The starting design is a nanobody that sets all three of its CDR loops against a DUF695 domain-containing protein from Actinomycetota.

Target: MRAYLPMTIDGVRNFYLQKSCVPEIVYAPTIKFITANPELDDEEAEYEISMIAARASGGFVIAVELAEKEVSQHNEETIEILHEIIWDRVEALFVYDSVEDELTWYATQEVGDYLQSVGNK

Starting design: QVKLEESGGGLVQAGGSLRLSCAASGRNVSRYVIGWFRQTPGKERELVAAIGGRSGSTHYADSVKGRFTISRDNAKSTVYLQMNSLKPEDTAVYYCAAGRGPFFWAYWGPGTQVTVSS

A model of the two together, with the target as the first chain:
Amino acid sequence: MRAYLPMTIDGVRNFYLQKSCVPEIVYAPTIKFITANPELDDEEAEYEISMIAARASGGFVIAVELAEKEVSQHNEETIEILHEIIWDRVEALFVYDSVEDELTWYATQEVGDYLQSVGNK
Amino acid sequence: QVKLEESGGGLVQAGGSLRLSCAASGRNVSRYVIGWFRQTPGKERELVAAIGGRSGSTHYADSVKGRFTISRDNAKSTVYLQMNSLKPEDTAVYYCAAGRGPFFWAYWGPGTQVTVSS
């Protein structure tokens, strides 16, 4: 399943450099969320979850792919996971613009260049 | 709403080149991620390349890296796929698609046929 990690710039940088993180909160389009929002199709539900993560973030959202066995509990908008998340699971970086309430996508292979372009921290 | 229309498809010899165009119109279309997909009969559509709206960030499938280039001209509301060193296995219907990220493809063009002869 795809999940969304709200982060600060320091969180993104540390995850990129360490190749792992233990996230404080993991947003995902859970069955409870989908059932509570029957007017949304699966893609719309996932988009809404990505925006919920963005609004809770420090400016960044990381999208990851998780195996079913890695998830221990499904809440309403979040999941509990068993282990750290490794960088190989990362599928996208999103930069959150809180003024426009929008996400801007960066490809995973460009995260290093993005971090260098915005400088330290 | 966003409307997409592909052009530039056709028949080409192996080793040749084509440039596909995706004309995109609609409110705030410059903010959308635009992707090129391809599909052969009996197979799932595959993402070939994508380009971010504001970021200009690009992604390529491994099978086309170094041969295909995606580019974007927001002033013309057009995304291009330059396809070089074409192979018979590149034969497919090519679709352009638009979405708010690489996982959310809400709008699709009707497709354009690319046929690469050996």

Numbering runs sequentially along each chain, without an antibody scheme. All structures and binding changes here come from computer prediction, not from experiment.

The binder's CDR2 lies along target residues W105 to E110, and binder V33, A50, H59 and P102 surround target W105. In CDR3, F103 rests on the target's strands, while R100 and F104 meet the helix bearing target Y47. In CDR1, R31 forms a salt bridge with target E102.

## S57A+T58N

Problem: What does S57A+T58N do in CDR2?

Solution: The mutant ranks far worse than the start, which remains the incumbent, or best design so far. Binder S57 packs against target Y106 and hydrogen-bonds to E110 and the A107 backbone, while binder T58 bonds through its backbone to target Q109 and E110. Both replacements only graze the target, so losing this network is the likely cause.

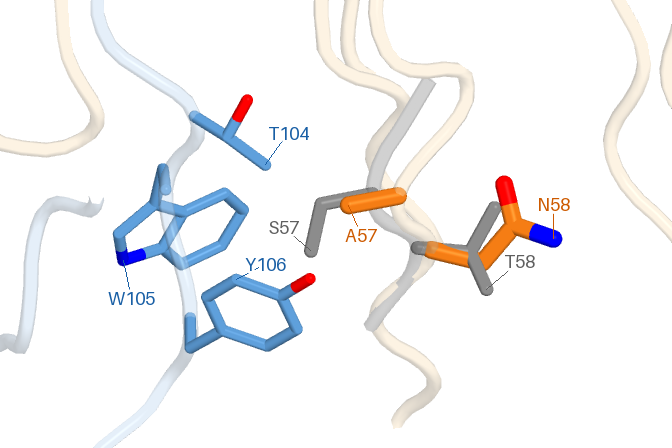
S57A+T58N near target T104, W105 and Y106, with the old binder laid onto the new pose; old side chains are gray, new ones orange and target residues blue. Here and below, any dashes link polar atoms that lie close in one sampled model; the text counts only contacts that most of the models share.

## P102I

Problem: How does P102I in CDR3 fare?

Solution: Predicted binding is about the same, and the incumbent stays. Proline contacts target F94 and W105. Isoleucine keeps only W105, but its nonpolar bulk apparently serves about as well.

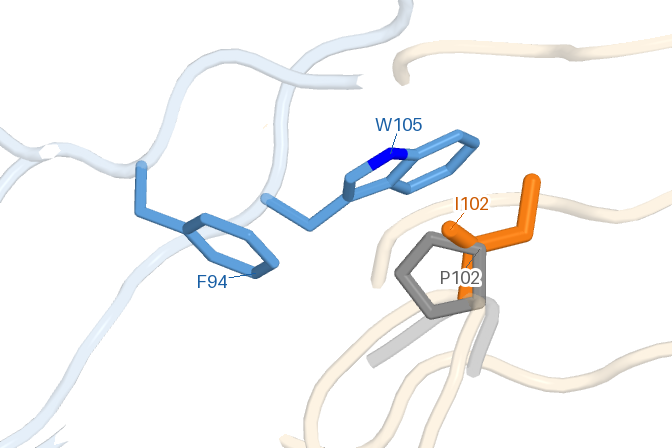
P102I beside target F94 and W105.

## P102S

Problem: What about P102S at the same position?

Solution: This mutant is a poorer predicted binder. Serine makes no lasting contact, binder A50 and H59 lose target W105, and binder F103 loses target F94. Despite new CDR2 contacts, a small polar residue seems to leave these aromatic rings poorly covered.

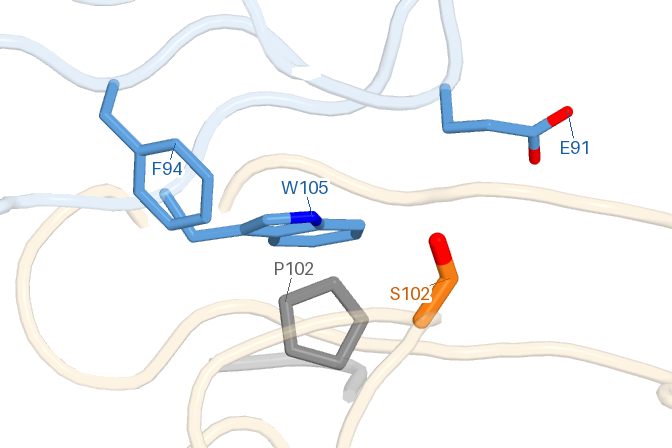
P102S with target E91, F94 and W105.

## F103Y

Problem: What follows when F103Y adds a hydroxyl in CDR3?

Solution: It is predicted to diminish binding. Phenylalanine nestles among target R2, A63, E91, A92 and F94. Tyrosine gains a hydrogen bond to the E91 backbone but loses A63, suggesting that the polar tip costs more in fit than it repays.

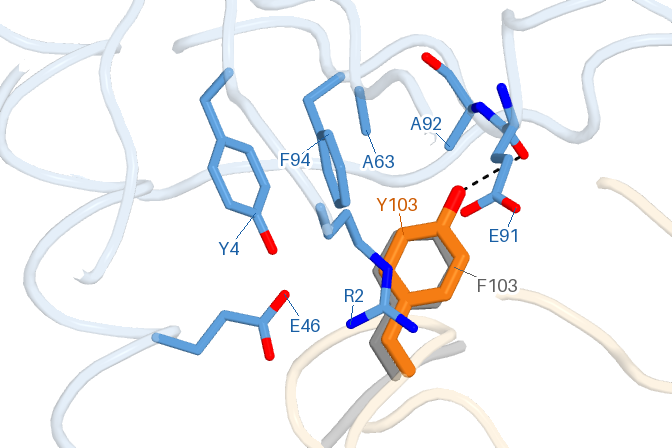
F103Y among target R2, A63, E91, A92 and F94.

## S55Y+S57D

Problem: How does S55Y+S57D in CDR2 compare with the incumbent?

Solution: By the model, it is far less likely to bind. The two serines hydrogen-bond to the target backbone at W105 and A107. The mutant cannot be placed reliably, so its contacts are unknown, but tyrosine may crowd the site and aspartate may repel target E110.

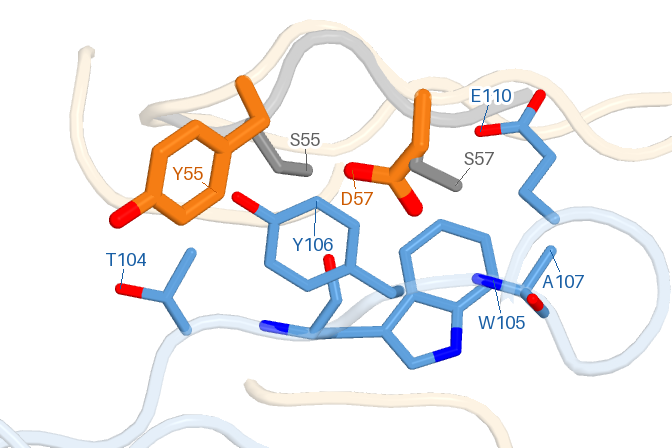
S55Y+S57D laid onto the earlier design's pose, by target W105, Y106, A107 and E110.

## R54D+F103P

Problem: What comes of R54D+F103P, spanning CDR2 and CDR3?

Solution: The pair ranks worse. Binder R54 skims an acidic patch, where aspartate now puts a negative charge near target E102. Proline retains only target R2 from the phenylalanine's pocket, and binder P102 loses target F94. Either substitution could be responsible.

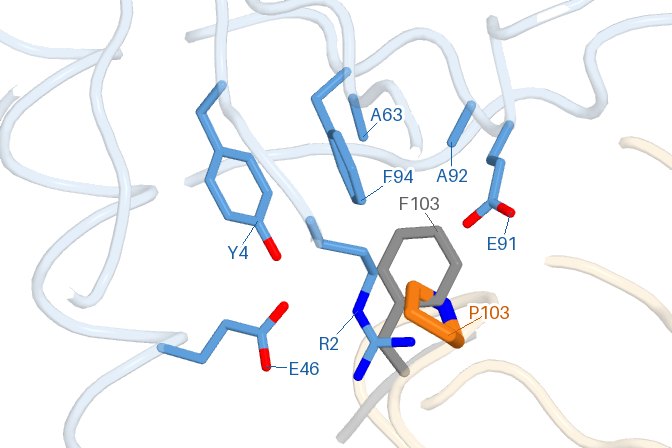
F103P with target R2, A63, E91, A92 and F94.

## V33N+F103W

Problem: Where does V33N+F103W, in CDR1 and CDR3, rank?

Solution: It ranks far worse and has no dependable pose. Asparagine puts a polar group where valine meets target W105, and tryptophan may be too large for the phenylalanine's pocket. Their effects cannot be separated.

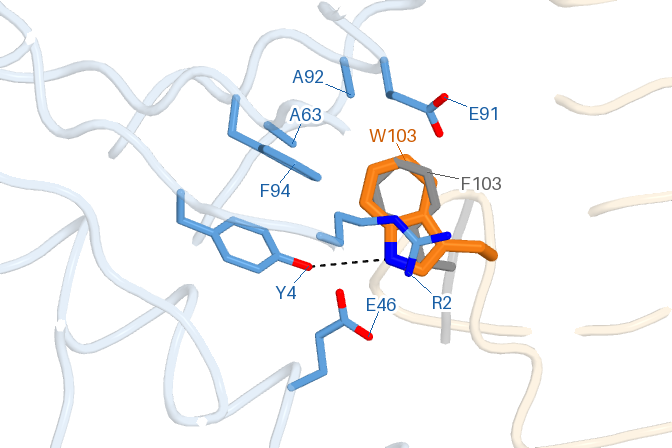
F103W with target R2, Y4, A63 and F94.

## T58D

Problem: What is the effect of T58D alone in CDR2?

Solution: The result is a poorer predicted binder. The backbone hydrogen bond to target Q109 survives, but the one to E110 goes, and binder F103 loses target A63. Aspartate sits close to target E110, making charge repulsion a plausible cause.

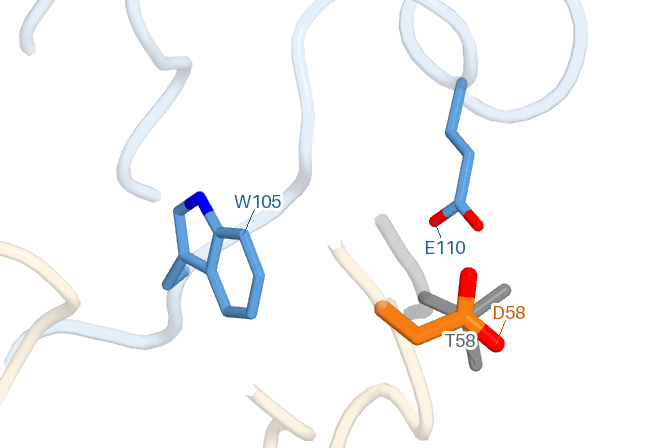
T58D near target W105 and E110.

## G101F+F104N

Problem: What happens when G101F+F104N moves an aromatic ring along CDR3?

Solution: The ranking is essentially unchanged, so the incumbent stays. Glycine hardly reaches target F94, whereas phenylalanine contacts Y4, Y47, S50, F94 and L103. At binder position 104, packing against target Y4, E46 and Y47 gives way to contact with E43 and a hydrogen bond to E46. Binder A50 and P102 also lose some packing, so gains and losses may cancel.

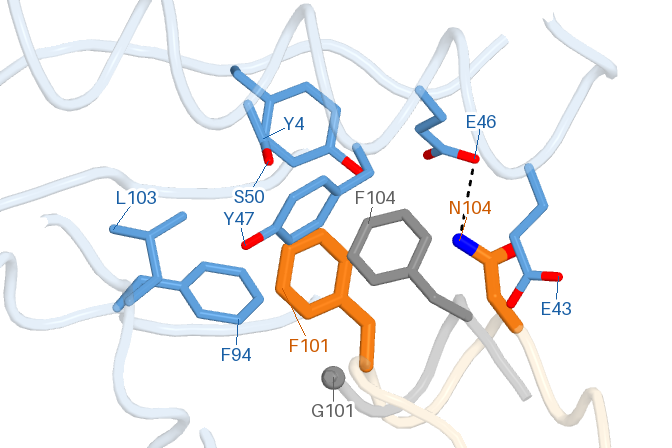
G101F+F104N with target Y4, E43, E46, Y47 and F94.

## R31S+R54Y

Problem: What does R31S+R54Y do in CDR1 and CDR2?

Solution: The model finds this mutant less likely to bind. Serine gives up the salt bridge to target E102, and tyrosine, like the arginine it replaces, only brushes the surface. Removing both positive charges beside an acidic patch may be the cost.

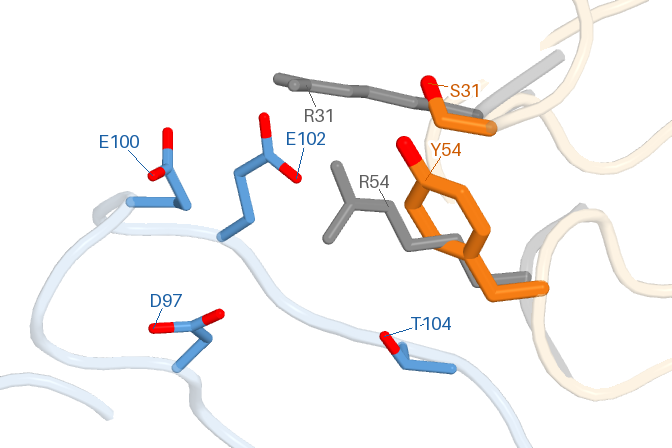
R31S+R54Y near target D97, E100, E102 and T104.

## F103R

Problem: How does F103R, a charged substitution in CDR3, turn out?

Solution: It is predicted to diminish binding sharply. Arginine finds a salt bridge with target E65, but lies near the positive R2 and abandons A63, E91, A92 and F94. Packing around target W105 shifts too. The new ion pair apparently cannot replace a well-seated ring.

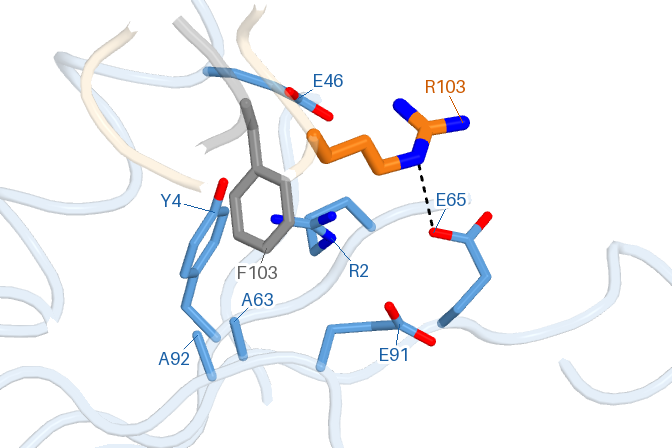
F103R among target R2, A63, E65, E91 and A92.

## V33I+S57N

Problem: What results from V33I+S57N, in CDR1 and CDR2?

Solution: This is a far poorer predicted binder, with no trustworthy placement. Isoleucine adds a carbon beside target W105, while asparagine may be too long to reproduce serine's hydrogen bonds to target A107 and E110.

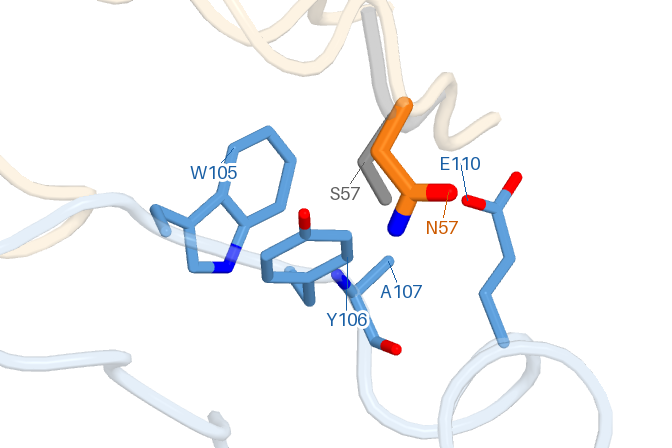
S57N laid onto the earlier design's pose, by target W105, Y106, A107 and E110.

## G101L+F104I

Problem: How does CDR3 respond to G101L+F104I?

Solution: The mutant ranks better and becomes the incumbent. Leucine lies against target E46, Y47, S50 and F94, where glycine offers almost nothing. Isoleucine keeps target E46 and trades Y4 and Y47 for D42 and E43. Target E43 also gains a salt bridge with binder R100 and contact with binder A106. Together, the substitutions seem to seat the loop more fully on the helix.

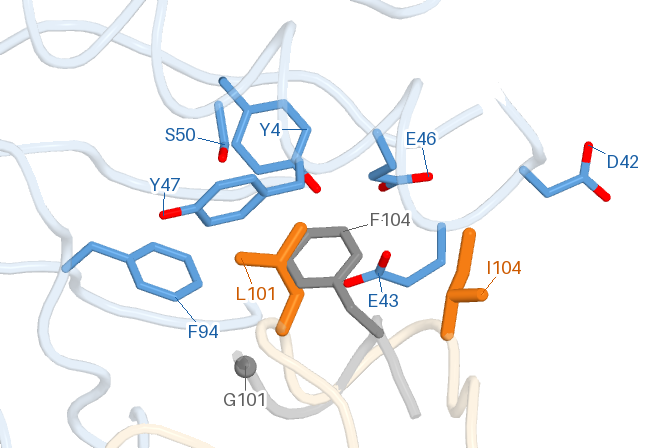
G101L+F104I against target D42, E43, E46, Y47, S50 and F94.

## A50V+S57D

Problem: What does A50V+S57D in CDR2 do to this incumbent?

Solution: Binding becomes far less likely, by the model, and no reliable pose emerges. Valine could crowd target W105, which alanine contacts, and aspartate could repel target E110, to which serine bonds. Neither is kept.

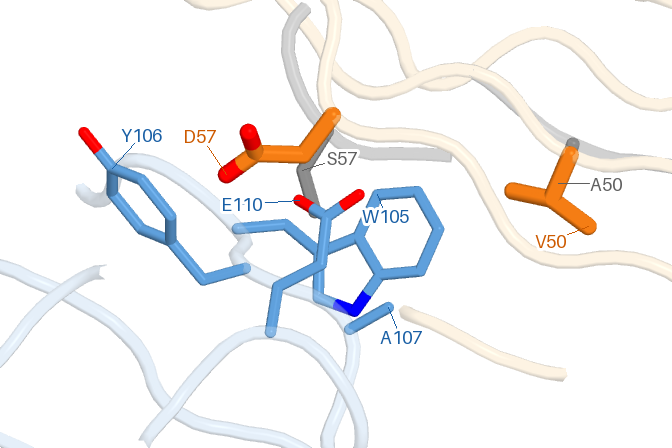
A50V+S57D laid onto the earlier design's pose, by target W105, Y106, A107 and E110.

## R31N+V33I

Problem: How does R31N+V33I in CDR1 fare?

Solution: It is predicted to boost binding, and both substitutions carry forward. Arginine's salt bridges to target E100 and E102 give way to a glancing contact with E102, while isoleucine, like valine, rests on target W105. The larger side chain may fit more snugly, but the contacts do not explain the gain.

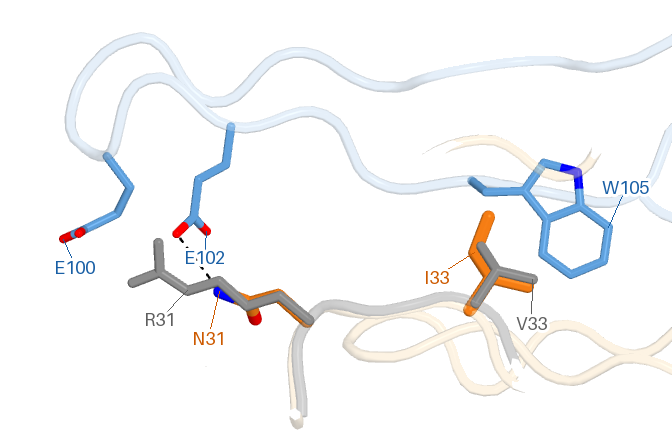
R31N+V33I with target E100, E102 and W105.

## N28T

Problem: What does N28T in CDR1 change?

Solution: The mutant is a better predicted binder and takes over as incumbent. Neither residue holds a steady contact with the target, but binder N31 gains hydrogen bonds to target T104 and the L103 backbone. The effect is probably indirect, through the shape of the loop.

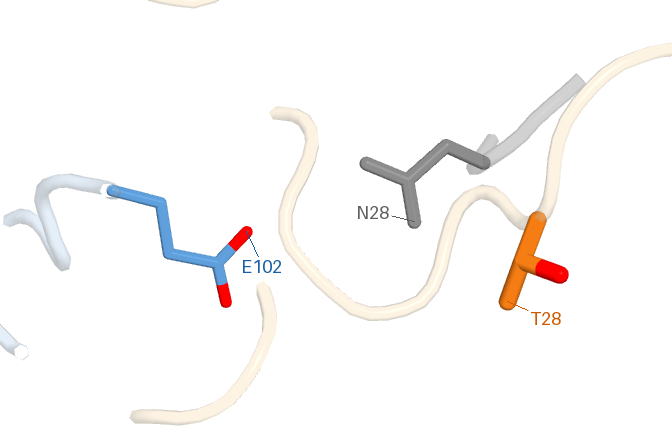
N28T with target E102.

## What the target wants

The best design overall carries N28T+R31N+V33I+G101L+F104I. It ranks far better than the start, and its interface is predicted with confidence.

Final design: QVKLEESGGGLVQAGGSLRLSCAASGRTVSNYIIGWFRQTPGKERELVAAIGGRSGSTHYADSVKGRFTISRDNAKSTVYLQMNSLKPEDTAVYYCAAGRLPFIWAYWGPGTQVTVSS

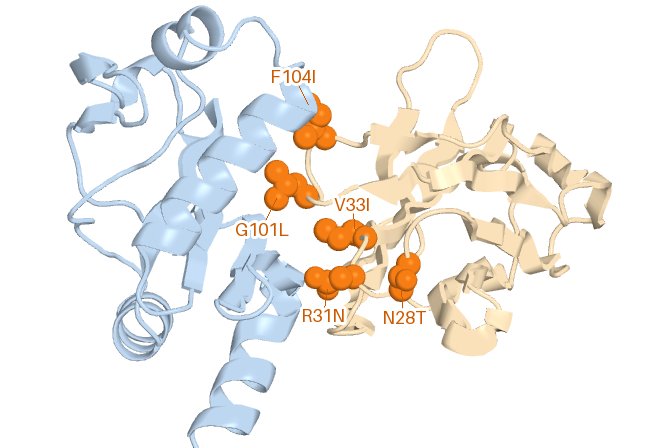
The final complex, with the target pale blue, the binder pale orange and side chains that differ from the start as orange spheres.

The predictions favor small hydrogen-bonding residues in CDR2, with binder S55, S57 and T58 following target W105 to E110. Every mutant that replaces S57 ranks far worse, although each carries a second substitution. Around target W105, they favor close packing from binder I33, A50, H59 and a nonpolar residue at 102.

In CDR3, they favor phenylalanine at 103 over every alternative tried, and the aliphatic pair L101 and I104 on the target helix, with binder R100 meeting target E43. Near target E102, the preferred design uses hydrogen bonds from binder N31, apparently helped by T28, and a salt bridge from binder R54.

The predictions argue against acidic binder residues near target E102 or E110, serine at binder position 102, and a polar or charged side chain in place of binder F103.